# Designing a nanobody against Ubiquitin-related modifier 1 homolog

A binding site made of exposed hydrocarbon, open backbone and charged side chains poses a mixed chemical problem. A binder has to cover the nonpolar surface without stripping water from polar groups that it cannot pair. The site considered here, on the eukaryotic Ubiquitin-related modifier 1 homolog, is of this kind: its strands present leucine and isoleucine, while its loops supply glycine, proline and several polar residues.

Target sequence: MNSELEITLNFSGGAELLFGKIKLHTVKLPSQETWCMKKLLVWIKENLLKERPELFLQGGTVRPGILVLVNNADWELVGQLDYNLQNKDEIVFISTLHGG

Starting nanobody (VHH): EVQLVESGGGLVQAGDSLRLSCTASGRTSSIAISAWFRQAPGKEREFVSVINWDSGRTDYADSVRGRFSISADSAKNTVYLQMNSLKPEDTAVYYCAVFTVYYDDYGDPASSKLHWGQGTQVTVSS

Here is the predicted structure of the unmutated complex.
């Protein structure tokens, strides 16, 4: 029935500035593919990121200093880059690299 | 390298308040943010609240927004969670966490890690 995976991405703590100041993104991904976090990060870079990709991604993963939550859990608890997305997942990216 | 000690948990009635404290020691200069997570029986550990030590900016999970308040005293390396209007669904072990950022010799962020405390039990009875 559903041919799409629907997920919510939240960018905050300054990370939203790299995305045109838009914090909340509801995105739809083709469900006939297996989507892991690593594949999602590539998709985010190619489809949502507006500027300065080096401030979001480094070496195929999020830049150090970005806290990643998957359904309110730290992504280390669910496998980081290897986490396979589920429908209705909520992914939060909080930048700690402040403007002060 | 960073050690965290939580306190302030206990058994309370629905509608009561509690204040949790978390004191960091060790290499505290690398701490960028502090956070509270909680884990109810049979559930995964979930985000509750976060505060940025430098800017003072805060955020909350929707389930606690308006009832919980996070604050920090950087001189004491201590973060607090004021929990008001407690409900039975707030029953959980509450974990203090700090997010550290390590910089290389060129001043670029090289690694980051979330560090966990031992947890403090909060039980809210109806």
């Amino acid at each position: 029935m559903n041919s799409e995976l629907e997920i919510t991405l939240n960018f905050s703590g300054g990370a939203e500035l790299l995305f045109g100041k838009i914090k909340l993104h509801t995105v739809k991904l083709p469900s006939q593919e297996t989507w892991c976090m690593k594949k999602l990060l590539v998709w985010i870079k190619e489809n949502l990121l507006k500027e300065r990709p080096e401030l979001f991604l480094q070496g195929g993963t999020v830049r150090p200093g970005i806290l990643v939550l998957v359904n309110n859990a730290d992504w280390e608890l669910v496998g980081q880059l290897d986490y396979n997305l589920q429908n209705k997942d909520e992914i939060v990216f909080i930048s700690t690299l402040h403007g002060g | 390298e960073v050690q965290l000690v939580e306190s302030g948990g206990g058994l309370v009635q629905a509608g009561d308040s509690l204040r949790l404290s978390c004191t960091a020691s060790g290499r505290t200069s690398s701490i960028a943010i502090s956070a509270w997570f909680r884990q109810a029986p049979g559930k995964e550990r979930e985000f509750v609240s976060v505060i940025n030590w430098d800017s003072g900016r805060t955020d909350y999970a929707d389930s606690v927004r308006g009832r919980f308040s996070i604050s920090a005293d950087s001189a004491k390396n201590t973060v607090y969670l004021q929990m008001n209007s407690l409900k039975p669904e707030d029953t959980a072990v509450y974990y203090c966490a700090v997010f550290t950022v390590y910089y290389d010799d060129y001043g670029d962020p090289a690694s980051s890690k979330l560090h966990w405390g031992q947890g403090t039990q909060v039980t809210v009875s109806s």

All structures and outcomes here are computed, with each comparison settled by a model's score for the interface rather than by experiment. Residues are numbered sequentially along each chain, not by an antibody scheme. Each trial alters the parent sequence, meaning the best design so far, and every change is in the binder.

In the starting model, the binder's CDR3 lies along target residues R63 to L67 and also reaches target D74 and T96. CDR1 rests against target T96, and D54 of CDR2 hydrogen-bonds to target H98. The binder's framework residues F37 and F47 both meet target L69, and F47 shares a backbone hydrogen bond with target N72.

## CDR3 and the target's R63 to G65 loop

Trial 1 makes the change V101L, and computed binding goes down sharply. In the parent sequence, V101 sits against target G65, whereas the leucine variant cannot be placed on the target with confidence. Glycine lets a partner come right up to the backbone, so there may be no room for leucine's longer reach.

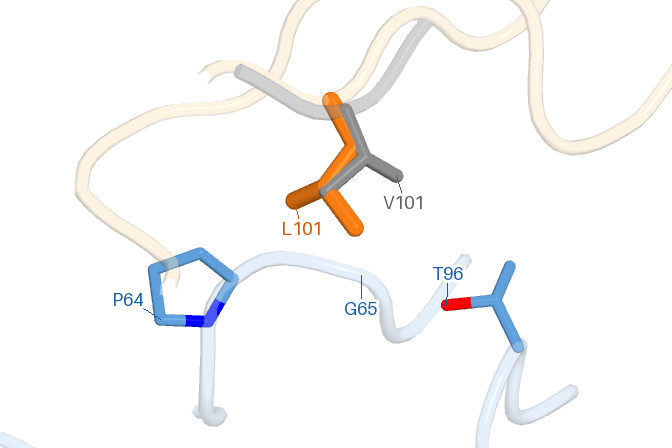
V101L near target P64, G65 and T96, with the old side chain in gray, the new one in orange and target residues in blue. These views use one predicted model apiece and draw its polar contacts as dashes; the description keeps to bonds found in a majority of the models.

Trial 2, P109D, is far inferior by the score. The binder's proline lies against target R63 and P64, and without it no reliable binding mode emerges. Aspartate might seem a natural partner for arginine, but it gives up a nonpolar ring and a constraint on the backbone, either of which may matter more than a possible charge pair.

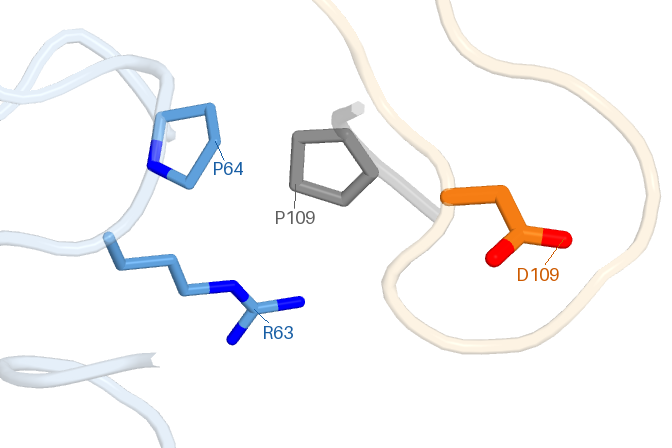
P109D beside target R63 and P64, with the variant laid onto the earlier design's pose.

Trial 3 combines V50I/P109D, and computed binding again falls steeply. Binder V50, in CDR2, only grazes target I94 beforehand, and the variant's placement is uncertain. Because P109D causes a large loss alone, the result says little about isoleucine except that it does not make up for the missing proline.

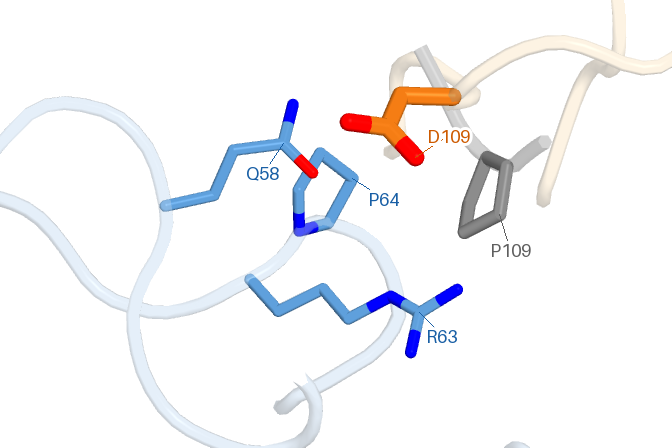
P109D near target Q58, R63 and P64, with the variant superimposed on the earlier design's pose.

With K113Y in trial 4, computed binding goes down. Binder K113 has no persistent contact with the target, and the tyrosine variant has no dependable pose, so the contacts do not explain the loss. The starting design remains the parent sequence.

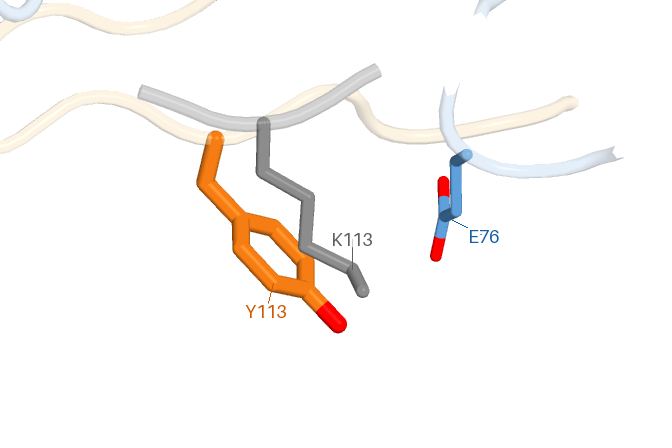
K113Y shown with target E76.

## CDR2 and the far end of CDR3

Trial 5 introduces V50T/N52Q, and computed binding goes up. Binder position 50 loses its faint contact with target I94. At position 52, asparagine brushes target T96 and H98, while the longer glutamine brushes target G13, I94 and S95. Binder I33 also gains packing against target I94. A small resettling along this strand could account for the gain, though the trial cannot divide the credit between the changes. Both are carried forward.

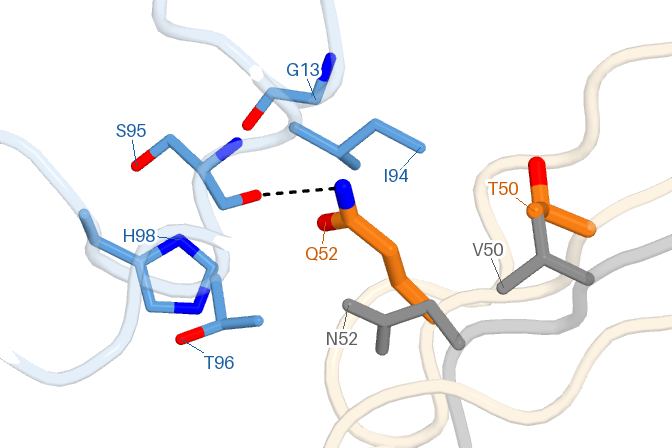
V50T/N52Q with target G13, I94, S95, T96 and H98.

Trial 6 tests D59N, which is inferior by the score. Binder D59 has no regular partner on the target, and the variant cannot be positioned reliably. The amide keeps aspartate's size while removing its charge, which suggests an electrostatic effect, but no contact demonstrates one.

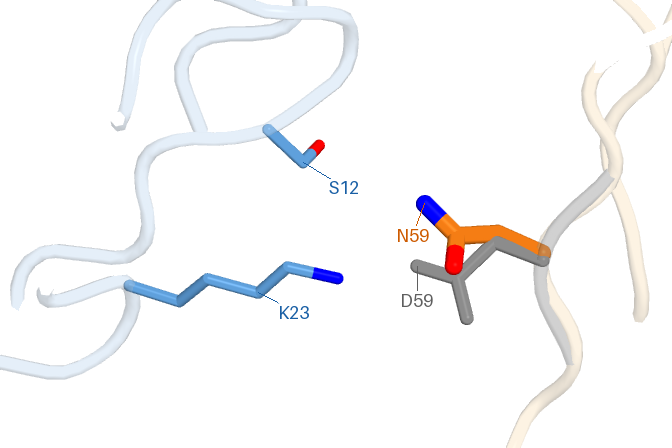
D59N near target S12 and K23, with the variant laid onto the earlier design's pose.

In trial 7, S112E lowers computed binding. The binder's serine fits against target P64 and hydrogen-bonds to the backbone of target G65; with glutamate, the arrangement of the complex becomes uncertain. A small hydroxyl suits such close quarters. Glutamate is longer, costly to remove from water and unable to donate a hydrogen bond when charged, so it probably cannot fill the same role.

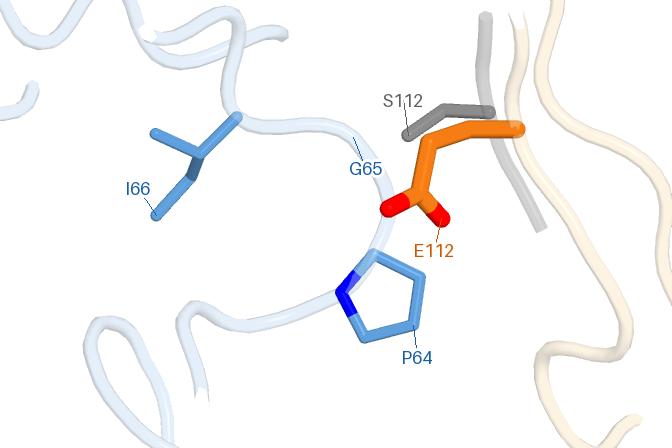
S112E beside target P64, G65 and I66.

Trial 8, R57G, is superior by the score. The binder's arginine only skims target G13, G14 and E16, and glycine makes no lasting contact. Elsewhere, a salt bridge appears between binder D108 and target R63. Removing a long, charged and poorly engaged side chain may let the nanobody seat itself differently. R57G joins V50T/N52Q in the parent sequence.

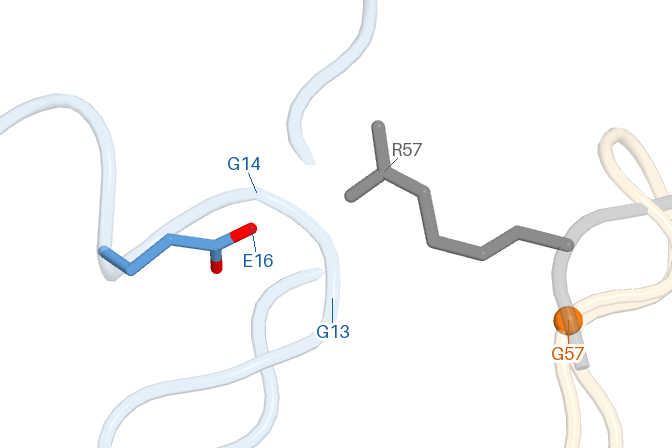
R57G with target G13, G14 and E16.

Trial 9 pairs S111A/L114F, and computed binding drops a long way. The local contacts look much the same: binder residue 111 still grazes target P64, and residue 114 still lies on target L67 and D74. However, binder F47 loses both its packing with target L69 and its backbone hydrogen bond with target N72. The bulkier phenylalanine may lever the framework away, although a contribution from S111A cannot be excluded.

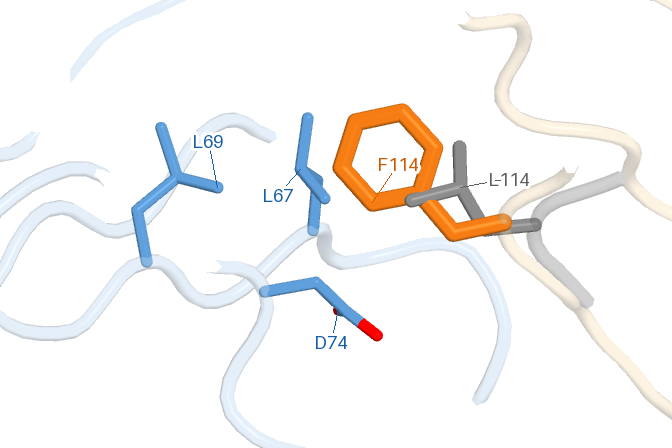
L114F with target L67, L69 and D74.

S55G, in trial 10, leaves computed binding essentially unchanged. Neither residue engages the target steadily. Binder V101 gains contact with target T96 and binder W116 with target D74, while binder Q52 loses a hydrogen bond that it makes to the backbone of target S95 in the parent sequence. These shifts may offset one another, and the change is not kept.

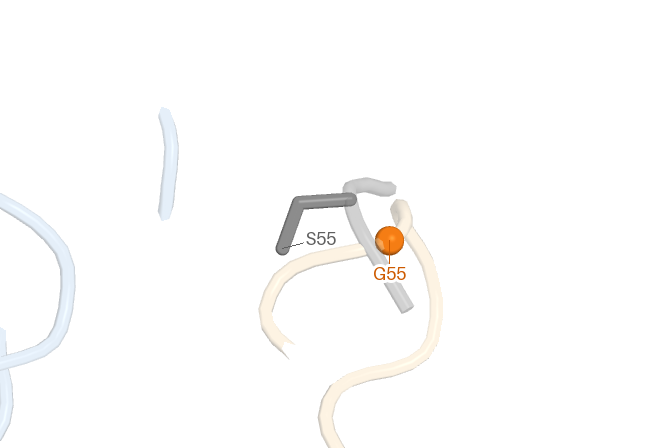
S55G, with no target residue close enough to be drawn.

Trial 11 repeats D59N, now in the presence of G57, and computed binding goes down. This time the asparagine can be placed, lightly touching target S12 and I94, where aspartate has no steady contact. These contacts do not account for the loss, but the same result in two backgrounds supports a preference for the acid.

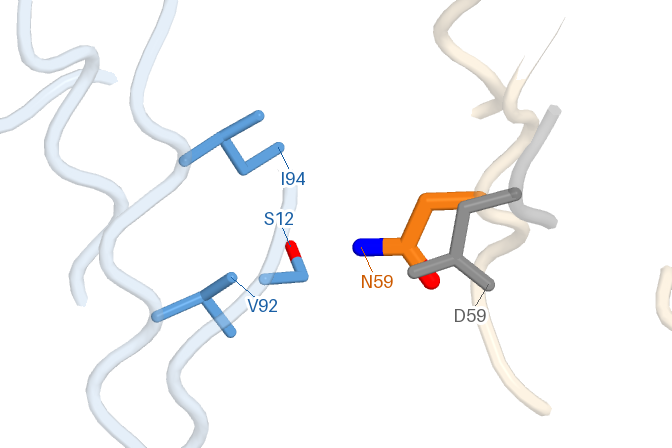
D59N with target S12, V92 and I94.

## The surface around target L67 and T96

Trial 12 makes the CDR3 change F99R and is far inferior by the score. Binder F99 spans target G65, I66, L67 and T96, and the arginine variant yields no trustworthy pose. A flat, nonpolar ring suits this mixture of backbone and hydrocarbon. Arginine would probably bury a charge there without adequate compensation.

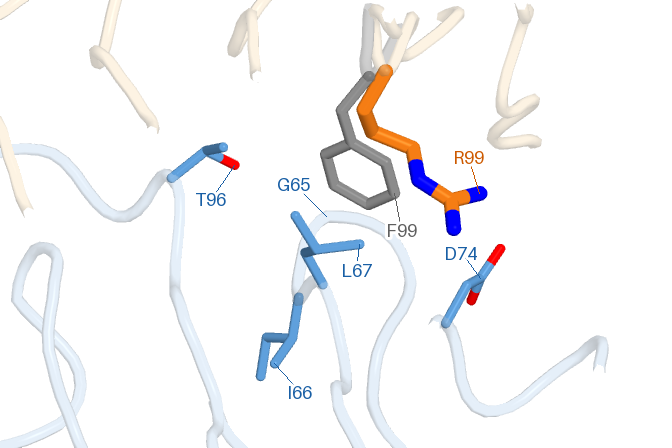
F99R among target G65, I66, L67, D74 and T96, with the variant laid onto the earlier design's pose.

Trial 13 shortens two side chains through I33V/T50S, and computed binding declines. Binder I33 packs against target I94 and T96, whereas valine scarcely reaches T96. Binder T50 has a marginal contact with target I94 in this parent sequence, and serine has none. Each change removes a methyl group, so looser packing is a plausible cause, though neither is tested alone.

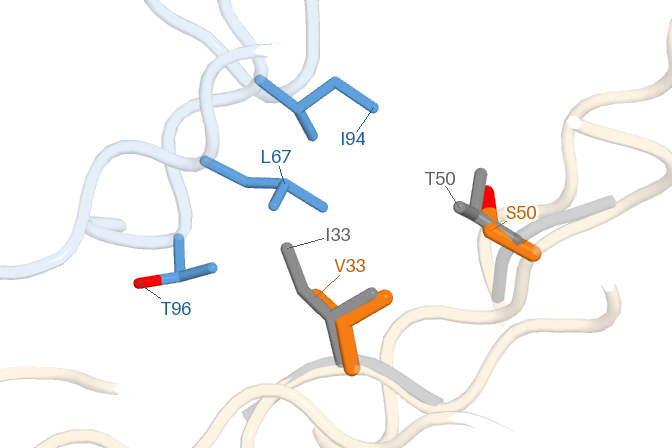
I33V/T50S with target L67, I94 and T96.

Trial 14 tests I33L, and computed binding rises. Leucine keeps the contact with target T96 but gives up the one with target I94. The packing of binder F47 against target L69 and the salt bridge from binder D108 to target R63 also disappear. The contacts therefore do not explain the gain; leucine may simply fit better by branching differently at the same volume. I33L enters the parent sequence.

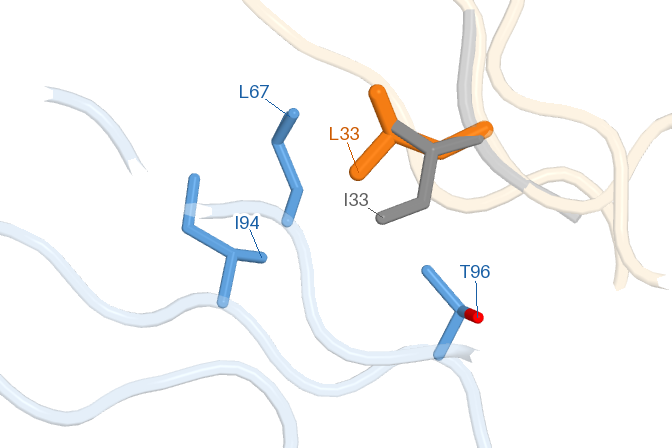
I33L with target L67, I94 and T96.

With F99H in trial 15, computed binding goes down greatly. Histidine still meets target G65, I66 and L67 but no longer reaches target T96. Binder D54 stops packing against target H98, as does binder V101 against target G65, although binder F47 regains target L69. A smaller, more polar ring appears unable to span both target segments as phenylalanine does.

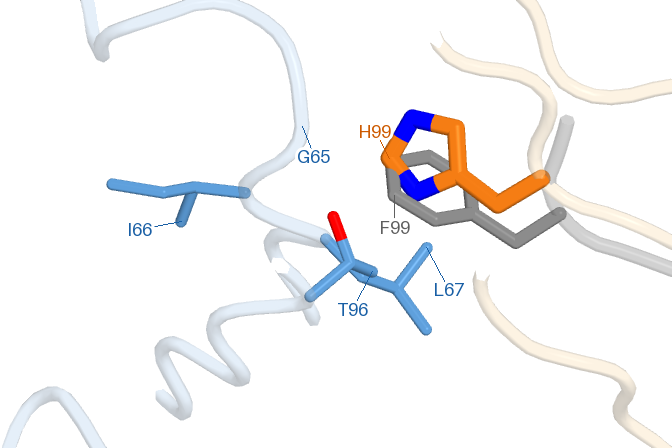
F99H with target G65, I66, L67 and T96.

Trial 16, Q52S, proves inferior by the score. The binder's glutamine hydrogen-bonds to the backbone of target S95 and rests on target T96. Serine holds neither contact, presumably because it is too short, and renewed packing between binder F47 and target L69 does not compensate. Since trial 10 loses the hydrogen bond at no net cost, glutamine's value may lie partly in its packing.

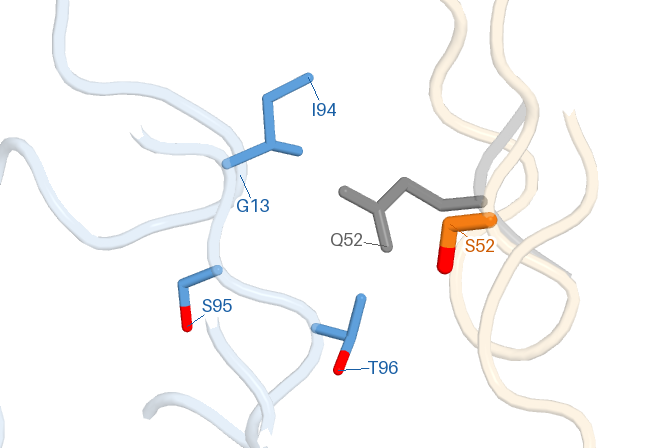
Q52S with target G13, I94, S95 and T96.

Trial 17 combines F99W/P109D, and computed binding falls heavily. In the parent sequence, F99 covers target G65 to L67 and T96, while P109 meets target R63, P64 and now L97. The variant has no credible placement. P109D has already been costly alone, so this pair cannot establish the effect of tryptophan.

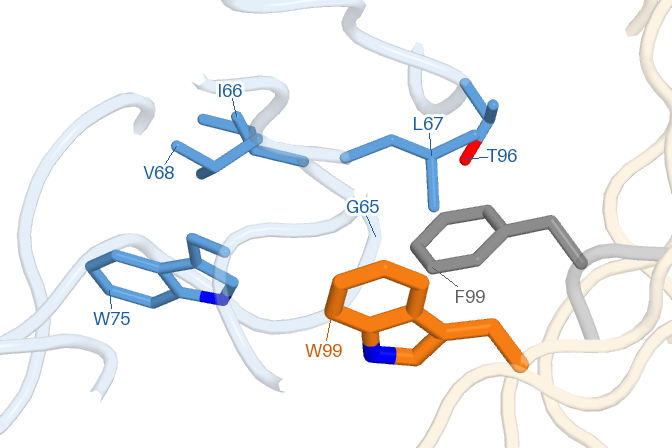
F99W with target G65, I66, L67, V68, W75 and T96.

In trial 18, L114W is inferior by the score. Tryptophan retains leucine's contacts with target L67 and D74 and adds a hydrogen bond to that aspartate. Binder L33 also gains target L67, and binder F47 regains target L69. The added contacts leave the loss unexplained, but together with trial 9 the result suggests that a large, rigid ring fits here less comfortably than leucine.

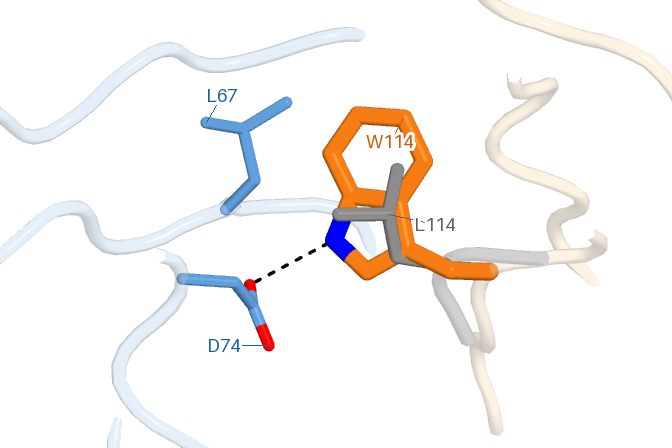
L114W with target L67 and D74.

Trial 19 makes F99W alone, and computed binding goes down by a wide margin. Phenylalanine's contacts with target G65, I66, L67 and T96 give way to a complex that cannot be modelled with confidence. Tryptophan is aromatic and largely nonpolar, so its size is the likely obstacle. Read alongside arginine and histidine, it implies that this position selects for both shape and low polarity.

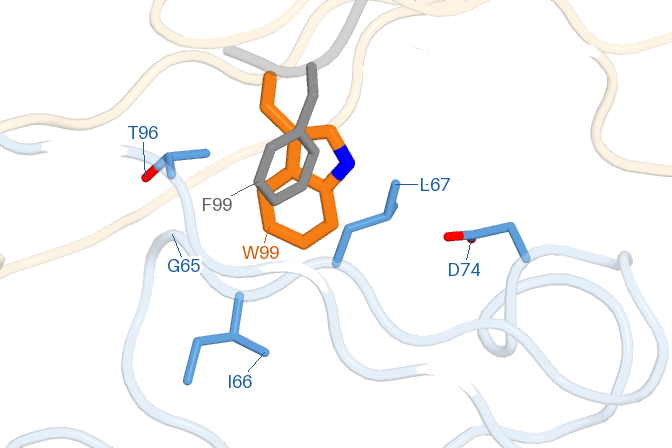
F99W with target G65, I66, L67, D74 and T96.

## The interface as a whole

The best design is the one from trial 14, which carries I33L/V50T/N52Q/R57G. It is far superior to the starting nanobody by the score, and its interface is predicted with moderate confidence.

Final sequence: EVQLVESGGGLVQAGDSLRLSCTASGRTSSIALSAWFRQAPGKEREFVSTIQWDSGGTDYADSVRGRFSISADSAKNTVYLQMNSLKPEDTAVYYCAVFTVYYDDYGDPASSKLHWGQGTQVTVSS

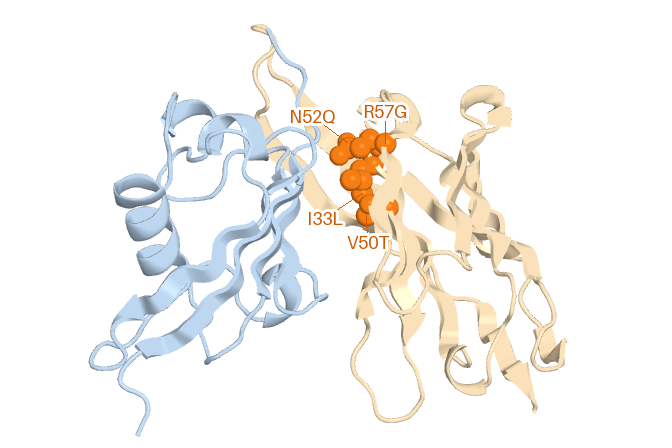
The whole final complex, with the target in pale blue, the binder in pale orange and side chains that differ from the start as orange spheres.

The predictions favor a binder whose CDR3 fits closely along target R63 to L67. That means phenylalanine at binder position 99 to bridge across to target T96, a compact valine at 101 against target G65, proline at 109 against target R63 and P64, and a small hydroxyl at 112 to pair with the target backbone. Leucine at 114 covers target L67 and D74. In the final model, binder F37 and F47 extend the interface to target L69 and N72, and binder Y103 meets target L97, though none of these three is varied.

Around target S95 to H98, the predictions favor leucine at binder position 33 and a glutamine at 52 long enough to reach the strand, alongside the untested contacts of binder A32 and D54. They also prefer glycine to arginine at 57 and aspartate to asparagine at 59. The separate value of threonine at 50 is unknown.

For predicted binding, the changes to avoid are new charges at binder positions 99, 109 and 112, extra bulk at 99, 101 and 114, a polar ring at 99 and a short side chain at 52. Added contacts are an unreliable guide on this surface, where the models favor side chains of closely matched size and polarity.